The binder covered a varied surface on the glycine cleavage system H protein (lipoate-binding) from Levilactobacillus. The site took in the N-terminal tail, a proline-containing turn between two strands, a neighboring patch of leucine and proline side chains, and the acidic C-terminus. Every structure and outcome described here was predicted by computer, and none was tested in the laboratory.

Target sequence: MIDRLETSADALWLTPQAPGIVRLGFADNGRELVGPVKHLTWQTQTGRVNLGDPFLMVEGTKETIVLRFPLAGRIKQINPDLVAHPEWLDTHNDARDWMVDLDDE

Starting binder, a nanobody of 116 residues: EVQLVESGGGLVQAGGSLRLFCAASGFTLSSYIMAWLRQAPGKRREWVALILRSGRTFYADSVKDRFTISRDNAKNTVSLQMNSLKPEDTAIYFCARSDRDPDQLWGQGTQVTVSS

Predicted complex (target, then binder):
Amino acid sequence: MIDRLETSADALWLTPQAPGIVRLGFADNGRELVGPVKHLTWQTQTGRVNLGDPFLMVEGTKETIVLRFPLAGRIKQINPDLVAHPEWLDTHNDARDWMVDLDDE
Amino acid sequence: EVQLVESGGGLVQAGGSLRLFCAASGFTLSSYIMAWLRQAPGKRREWVALILRSGRTFYADSVKDRFTISRDNAKNTVSLQMNSLKPEDTAIYFCARSDRDPDQLWGQGTQVTVSS
Repeated sequence: MIDRLETSADALWLTPQAPGIVRLGFADNGRELVGPVKHLTWQTQTGRVNLGDPFLMVEGTKETIVLRFPLAGRIKQINPDLVAHPEWLDTHNDARDWMVDLDDE
Repeated sequence: EVQLVESGGGLVQAGGSLRLFCAASGFTLSSYIMAWLRQAPGKRREWVALILRSGRTFYADSVKDRFTISRDNAKNTVSLQMNSLKPEDTAIYFCARSDRDPDQLWGQGTQVTVSS
């Protein structure tokens, strides 16, 4: 398998998924910063977005952070189950721990 | 048929530079997210750099500020400029087109060996 591309400055990992589609998820340094995840609030769920726009507030036992888009694009889909299962971000389960698929066109 | 061919690898001393090239045929390179990956002996393959259709770039933390991915649409090539090379950069480097998960087709790769 291939290790994910993590960008510590954004607290995100990125993985190409399909032509023009990048999948975003929560990087280990973000997980360490917030501690066990307690609550998630979507800031942006649909539409076109710009670099730096907020998309997910992550509330952990140690800290709350707001994740921001590392690229401009159009939201293809979000993980619809994350708000109901914030603890999935504490795992490395590829089926569960993804956040957003972005079309960079 | 779709083809990606990597070149430019070689032996270099630590602190040195190399430029890798990836020639694409059978498709328009600028219509896709393109990537460089690498695999060191005994290690998992890892993403090194991405270049988006918009030209936006992303890098693994371990290579950020040392490596630059770029695209030449006229030649249908993507390249990787590697500066300040370290022995830890020793690997086979692969060019890839983003279609889906990491088992997708890519070229045969080009060997980069950085000696101390």

Residues are numbered sequentially along each chain, not by an antibody numbering scheme. In the starting model, the binder's CDR1 and CDR3 loops flanked the target's turn, from Pro16 to Gly20. CDR2 reached the target's Leu14, Pro70, Leu71 and C-terminus, while the framework covered the N-terminal tail. Each mutant was made from, and compared with, the best design so far, called the parent.

The first mutant changed aspartate 101 to glycine and glutamine 104 to leucine in CDR3, and it was predicted to bind better. Neither original residue had held a steady contact. Gly101 formed a main-chain hydrogen bond with the target's Gln17, while Leu104 only grazed the target's Ile2. The binder's Arg45 gave up its main-chain bond to the target's Asp3. Glycine can adopt conformations that are difficult for other residues and may have let the loop meet the turn, although the two changes were not separated. This mutant became the parent.

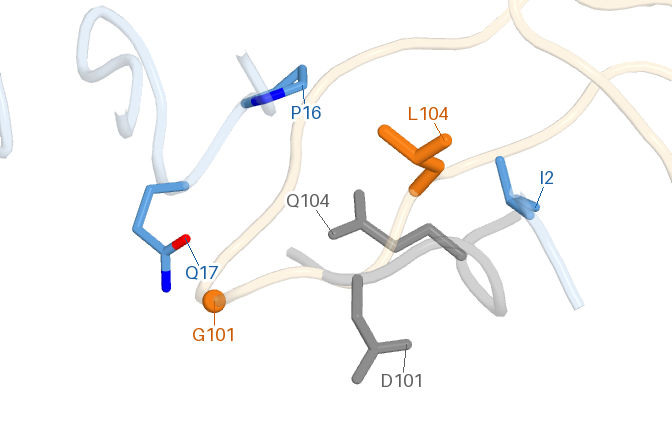
Aspartate 101 to glycine and glutamine 104 to leucine near the target's Ile2, Pro16 and Gln17, with the old binder laid onto the new pose, old side chains in gray, new ones in orange and target residues in blue. Dashes in these pictures mark polar contacts in a single prediction; a bond that most other predictions lack is treated as absent in the text.

Changing serine 31 to aspartate and isoleucine 33 to glutamate in CDR1 was predicted to diminish binding. Position 31 brushed the target's Pro19 with either side chain. Ile33 had rested against the target's Pro16 and Gly20, whereas Glu33 lay against Pro19 and hydrogen-bonded to the backbone of Gly20. Its carboxylate also came close to the target's Asp104. Repulsion between like charges, together with the loss of a nonpolar side chain, could have outweighed the new bond. The parent was retained.

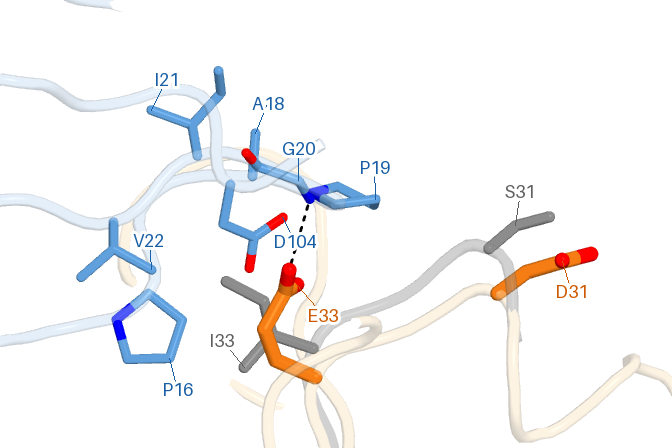
Isoleucine 33 to glutamate and serine 31 to aspartate, with the target's Pro16, Pro19, Gly20 and Asp104.

A mutant carrying arginine 56 to serine in CDR2 and serine 98 to threonine in CDR3 underperformed in silico and was set aside. The binder's Arg56 had hydrogen-bonded to the backbone of the target's Pro70, but Ser56 made no lasting contact. Ser98 had lightly touched the target's Pro16, Ala18 and Pro19, whereas Thr98 pressed against Pro16. Threonine's extra methyl group may have altered the fit of the turn, but this pair alone could not show which change was responsible.

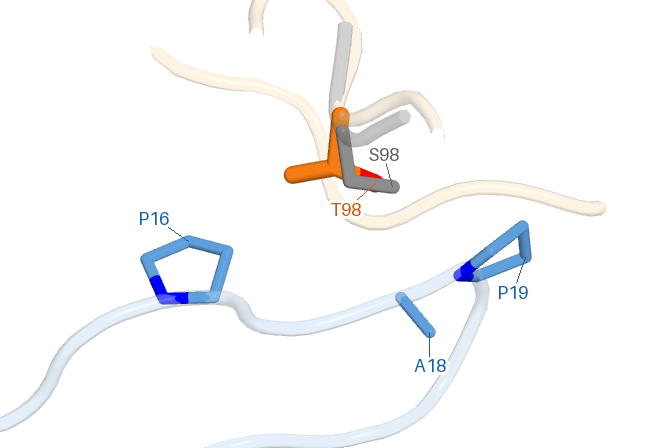
Serine 98 to threonine beside the target's Pro16, Ala18 and Pro19.

Tyrosine 32 to alanine, combined with serine 54 to tyrosine, gave a large predicted loss. In the parent, the ring of Tyr32 lay against the target's Pro19, a common pairing of aromatic and proline rings, and Ser54 made a backbone hydrogen bond to the target's Asp104. The mutant could not be placed reliably on the target, so its contacts were unknown. Removing a ring from CDR1 or crowding CDR2 with a new one might each have been harmful. Neither change was kept.

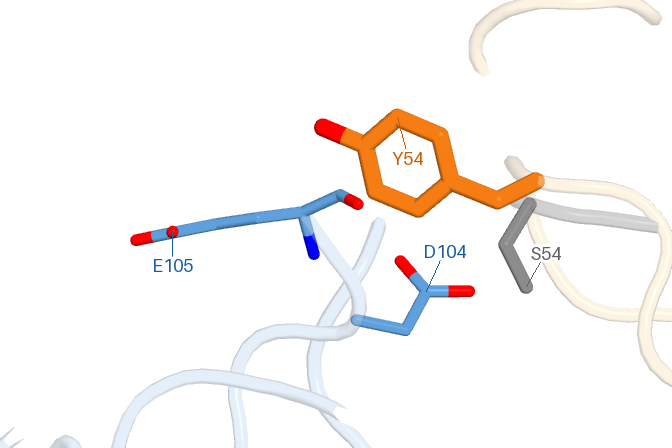
Serine 54 to tyrosine near the target's Asp104 and Glu105, with the mutant laid onto the parent's pose.

Arginine 56 to asparagine and arginine 100 to aspartate were together predicted to boost binding. Asn56 lost the hydrogen bond to the target's Pro70 and only skimmed Leu71, so that bond was evidently dispensable. Asp100 kept a faint contact with the target's Gln17 and added another with Pro19. Elsewhere, the binder's Ile33 exchanged its contact with the target's Gly20 for a main-chain hydrogen bond with Pro19, and Ser54 settled against the target's Asp104. The benefit may therefore have been indirect, since neither new side chain did much at the interface. Both changes passed into the new parent.

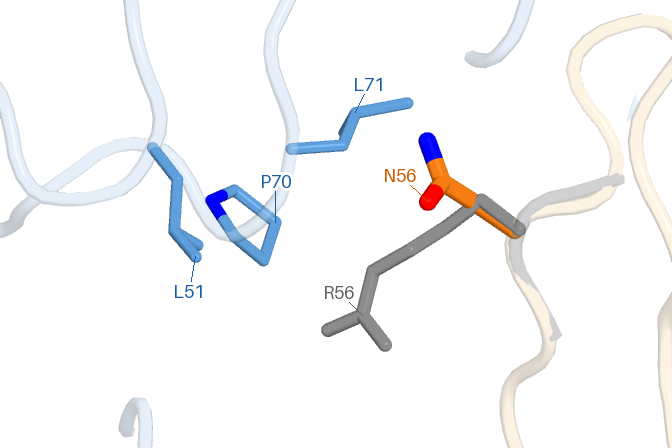
Arginine 56 to asparagine near the target's Leu51, Pro70 and Leu71.

The combination of isoleucine 33 to phenylalanine and leucine 50 to isoleucine was predicted to be severely damaging. Phe33 kept contact with the target's Pro16 and reached Val22, but lost both the packing and the main-chain bond with Pro19. The binder's Leu50 had bridged the target's Leu5 and Pro16, whereas Ile50 met only Leu5. Both replacements were hydrophobic, so shape was the likelier problem, whether from the larger ring or the shifted branch point. The parent stayed in place.

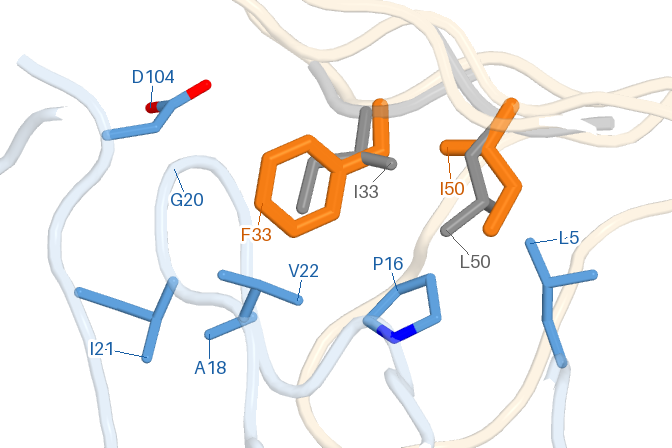
Isoleucine 33 to phenylalanine and leucine 50 to isoleucine, with the target's Leu5, Pro16 and Val22.

Serine 31 to aspartate, made alone, was predicted to be tolerated, with essentially no gain or loss. Both residues made only glancing contact with the target's Pro19, as expected at the rim of an interface, where a charge can remain in water. This suggested that Glu33 had caused the earlier loss, although the parent had changed since then. The aspartate was not adopted.

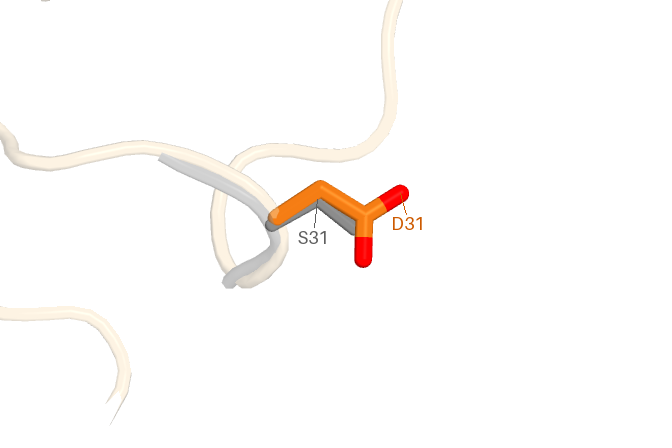
Serine 31 to aspartate, with no target residue close enough to be drawn.

With tyrosine 32 changed to phenylalanine and phenylalanine 58 to leucine, the binder was predicted to bind far worse. Phe32 lay against the target's Pro19 just as tyrosine had. In CDR2, however, Phe58 had covered the target's Leu14, Pro70 and Leu71, while Leu58 only brushed Leu5, Leu14 and Pro70. The binder's Ile33 also lost its bond to the target's Pro19, though Leu52 gained contact with Leu71. Poorer coverage of the hydrophobic patch was a plausible cause, but the missing tyrosine hydroxyl could not be excluded. The mutant was dropped.

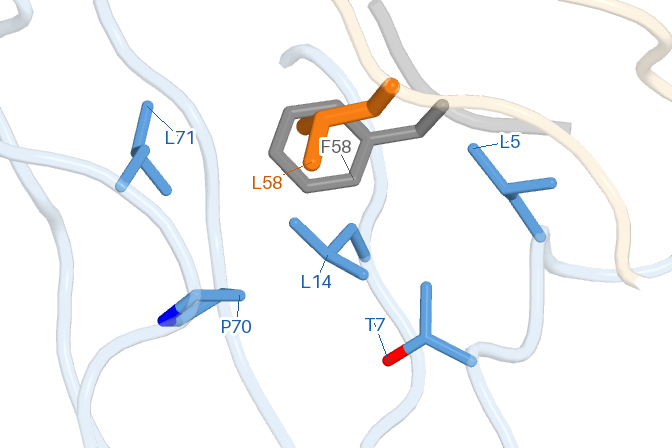
Phenylalanine 58 to leucine over the target's Leu5, Leu14, Pro70 and Leu71.

Tyrosine 32 to lysine with serine 98 to glycine underperformed the parent in silico and was not carried forward. Lys32 found no stable partner in place of the ring contact with the target's Pro19, and Gly98 kept only a slight touch on Pro16. The binder's Asp99 moved against the target's Pro19, but Ile33 lost its main-chain bond there. Both changes withdrew side-chain contact from the turn, which may have loosened its fit.

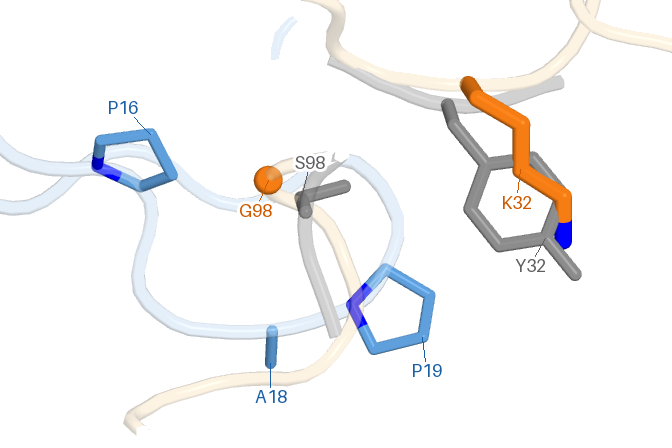
Serine 98 to glycine and tyrosine 32 to lysine around the target's Pro16, Ala18 and Pro19.

Pairing serine 98 to threonine with glycine 101 to aspartate produced a predicted loss. Thr98 again leaned on the target's Pro16. Asp101, the starting residue, merely grazed the target's Gln17 where glycine had made a main-chain hydrogen bond, and the bond from the binder's Ile33 to the target's Pro19 also disappeared. This was consistent with a useful role for Gly101, though the threonine prevented a clean test. The parent was unchanged.

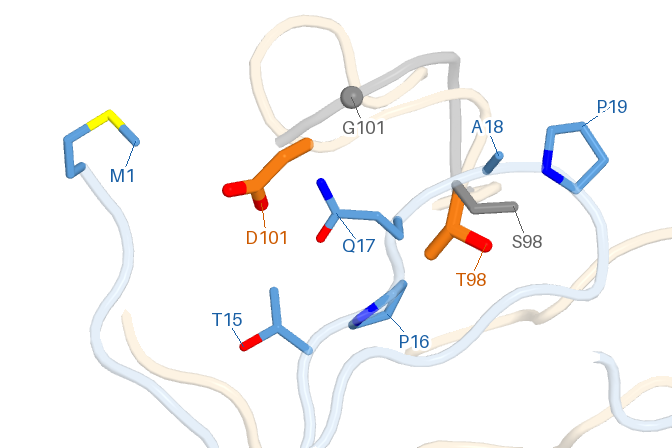
Serine 98 to threonine and glycine 101 to aspartate along the target's Pro16, Gln17, Ala18 and Pro19.

On its own, phenylalanine 58 to isoleucine was predicted to diminish binding. Ile58 rested against the target's Leu5 and left the patch of Leu14, Pro70 and Leu71 that the ring had covered. As a single change, it showed that hydrophobicity alone was insufficient here in the model. The breadth and reach of the ring probably mattered, and Phe58 was retained.

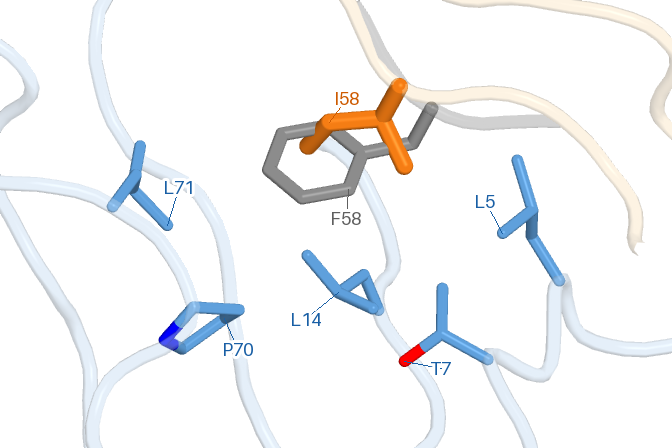
Phenylalanine 58 to isoleucine among the target's Leu5, Leu14, Pro70 and Leu71.

Phenylalanine 58 to leucine, together with serine 98 to threonine, was predicted to be highly damaging. Leu58 again made only weak contact with the target's Leu5, Leu14 and Pro70. Thr98 met the target's Pro16, while the binder's Ile33 lost both that contact and its bond to Pro19. New contacts from the binder's Arg44 and Arg45 to the target's Asp3 did not compensate. The patch and the turn may both have been disturbed, and the mutant was discarded.

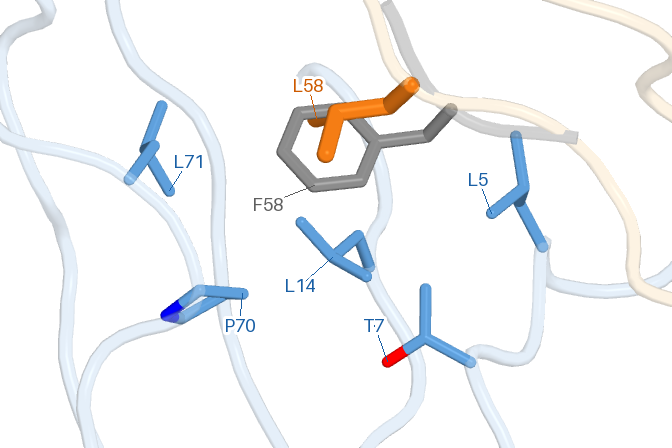
Phenylalanine 58 to leucine facing the target's Leu5, Leu14, Pro70 and Leu71.

Changing tyrosine 32 to leucine and leucine 52 to phenylalanine gave a mutant predicted to bind worse. Leu32 preserved contact with the target's Pro19. Phe52 kept leucine's contact with the target's Asp104 and extended to Val22 and Leu71. These additions did not explain the loss, though the binder's Ile33 no longer bonded to the target's Pro19 and Ser54 no longer rested against Asp104. A larger side chain can add contacts while displacing its neighbors, which may have happened here. The parent was kept.

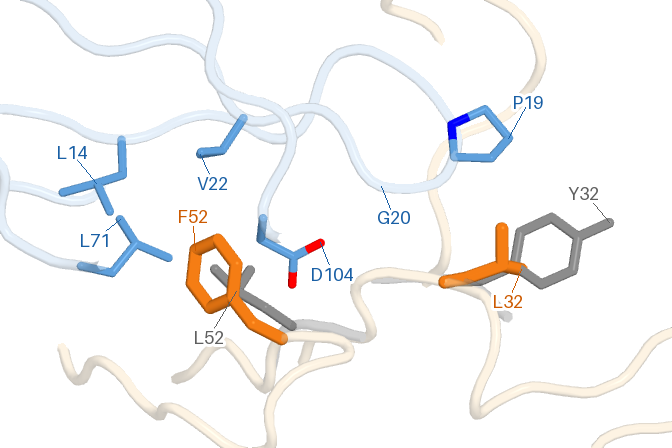
Leucine 52 to phenylalanine and tyrosine 32 to leucine, with the target's Pro19, Val22, Leu71 and Asp104.

Serine 98 to threonine with aspartate 99 to glutamate underperformed in silico and was not adopted. Glu99 skimmed the target's Gln17, Ala18 and Pro19 just as aspartate had. Thr98 once more pressed against the target's Pro16, and the bond between the binder's Ile33 and the target's Pro19 was lost. Every mutant containing Thr98 had fallen behind its parent, suggesting that the branched side chain fitted poorly, although it was never tested alone.

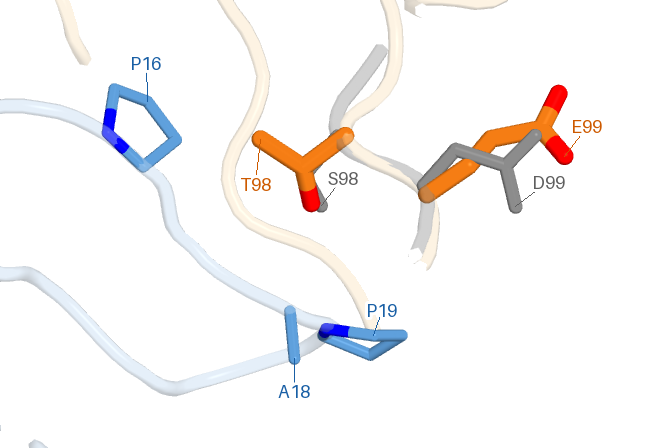
Serine 98 to threonine and aspartate 99 to glutamate beside the target's Pro16, Ala18 and Pro19.

Isoleucine 33 to arginine and phenylalanine 58 to tyrosine brought a large predicted loss. The parent had used Ile33 to engage the target's Pro16 and Pro19, and Phe58 to cover Leu14, Pro70 and Leu71. No dependable binding arrangement emerged for the mutant, which was set aside. Both changes introduced polar groups at largely nonpolar contacts, where shedding water is costly, but their effects could not be distinguished.

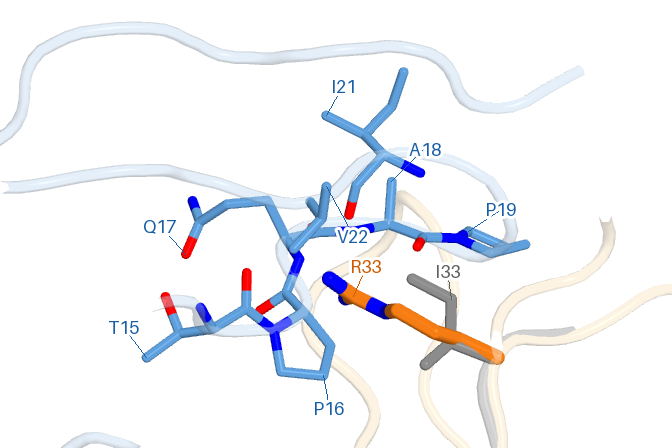
Isoleucine 33 to arginine near the target's Pro16, Pro19, Ile21 and Val22, with the mutant laid onto the parent's pose.

The single change of proline 102 to glycine in CDR3 was predicted to be advantageous. Pro102 had only brushed the target's Pro16, whereas Gly102 joined Gly101 in main-chain hydrogen bonding with Gln17. The binder's Ile33 gained contact with the target's Gly20 and Ile21, and Arg53 replaced Ser54 in lying against the target's Asp104. Proline restricts the backbone and lacks an amide hydrogen, so glycine probably gave the loop both the freedom and the donor to pair with the target. The change was kept.

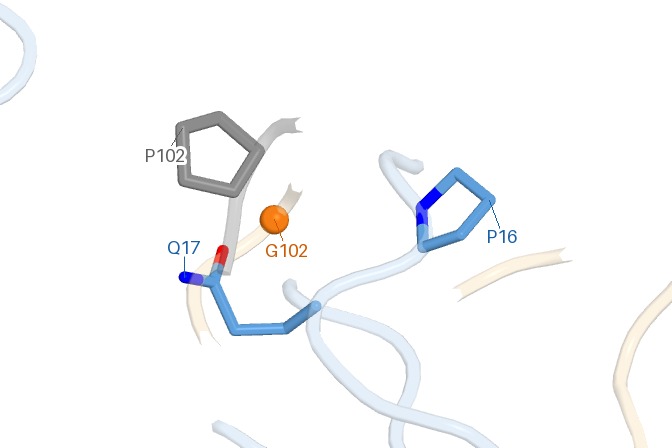
Proline 102 to glycine next to the target's Pro16 and Gln17.

This mutant was the best design overall. It carried Asn56, Asp100, Gly101, Gly102 and Leu104, had a confidently modelled interface, and was predicted to bind far better than the starting nanobody.

Final binder sequence: EVQLVESGGGLVQAGGSLRLFCAASGFTLSSYIMAWLRQAPGKRREWVALILRSGNTFYADSVKDRFTISRDNAKNTVSLQMNSLKPEDTAIYFCARSDDGGDLLWGQGTQVTVSS

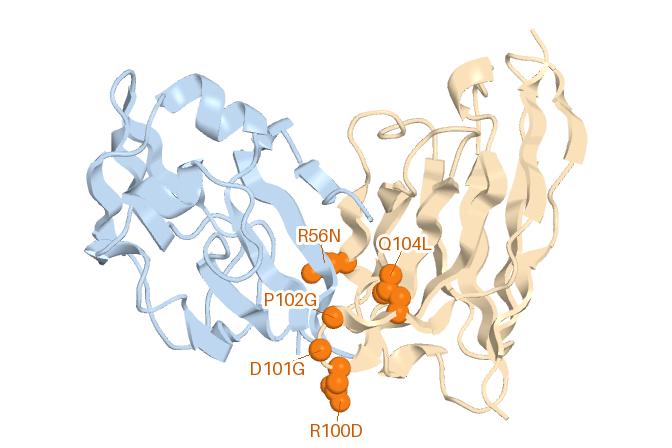
The final complex, with the target in pale blue, the binder in pale orange and the side chains that differ from the start as orange spheres.

The predictions favored a binder that gripped the target's turn through both backbone and side chains. Glycines at binder positions 101 and 102 suited main-chain pairing with the target's Gln17. Beside them, the preferred arrangement had tyrosine at 32 against Pro19, isoleucine at 33 along Pro16 and Pro19 to Ile21, and a small serine at 98 bonded to the backbone of Ala18. The target's Leu14, Pro70 and Leu71 were best covered by phenylalanine at 58, with leucines retained at 50 and 52. The binder's Leu37, Trp47 and Trp106 covered the target's Ile2, Arg44 formed a salt bridge with Asp3, and Arg53 did the same with Asp103 and Asp104, although none of these was varied. Binder position 31 accepted an acid, and position 56 did not need arginine.

The predictions disfavored proline at binder position 102 and an aliphatic replacement for the ring at 58. On the weaker evidence of paired changes, they also argued against charge or extra bulk at 33, replacement of Tyr32, threonine or glycine at 98, isoleucine at 50, and aromatic rings at 52 or 54.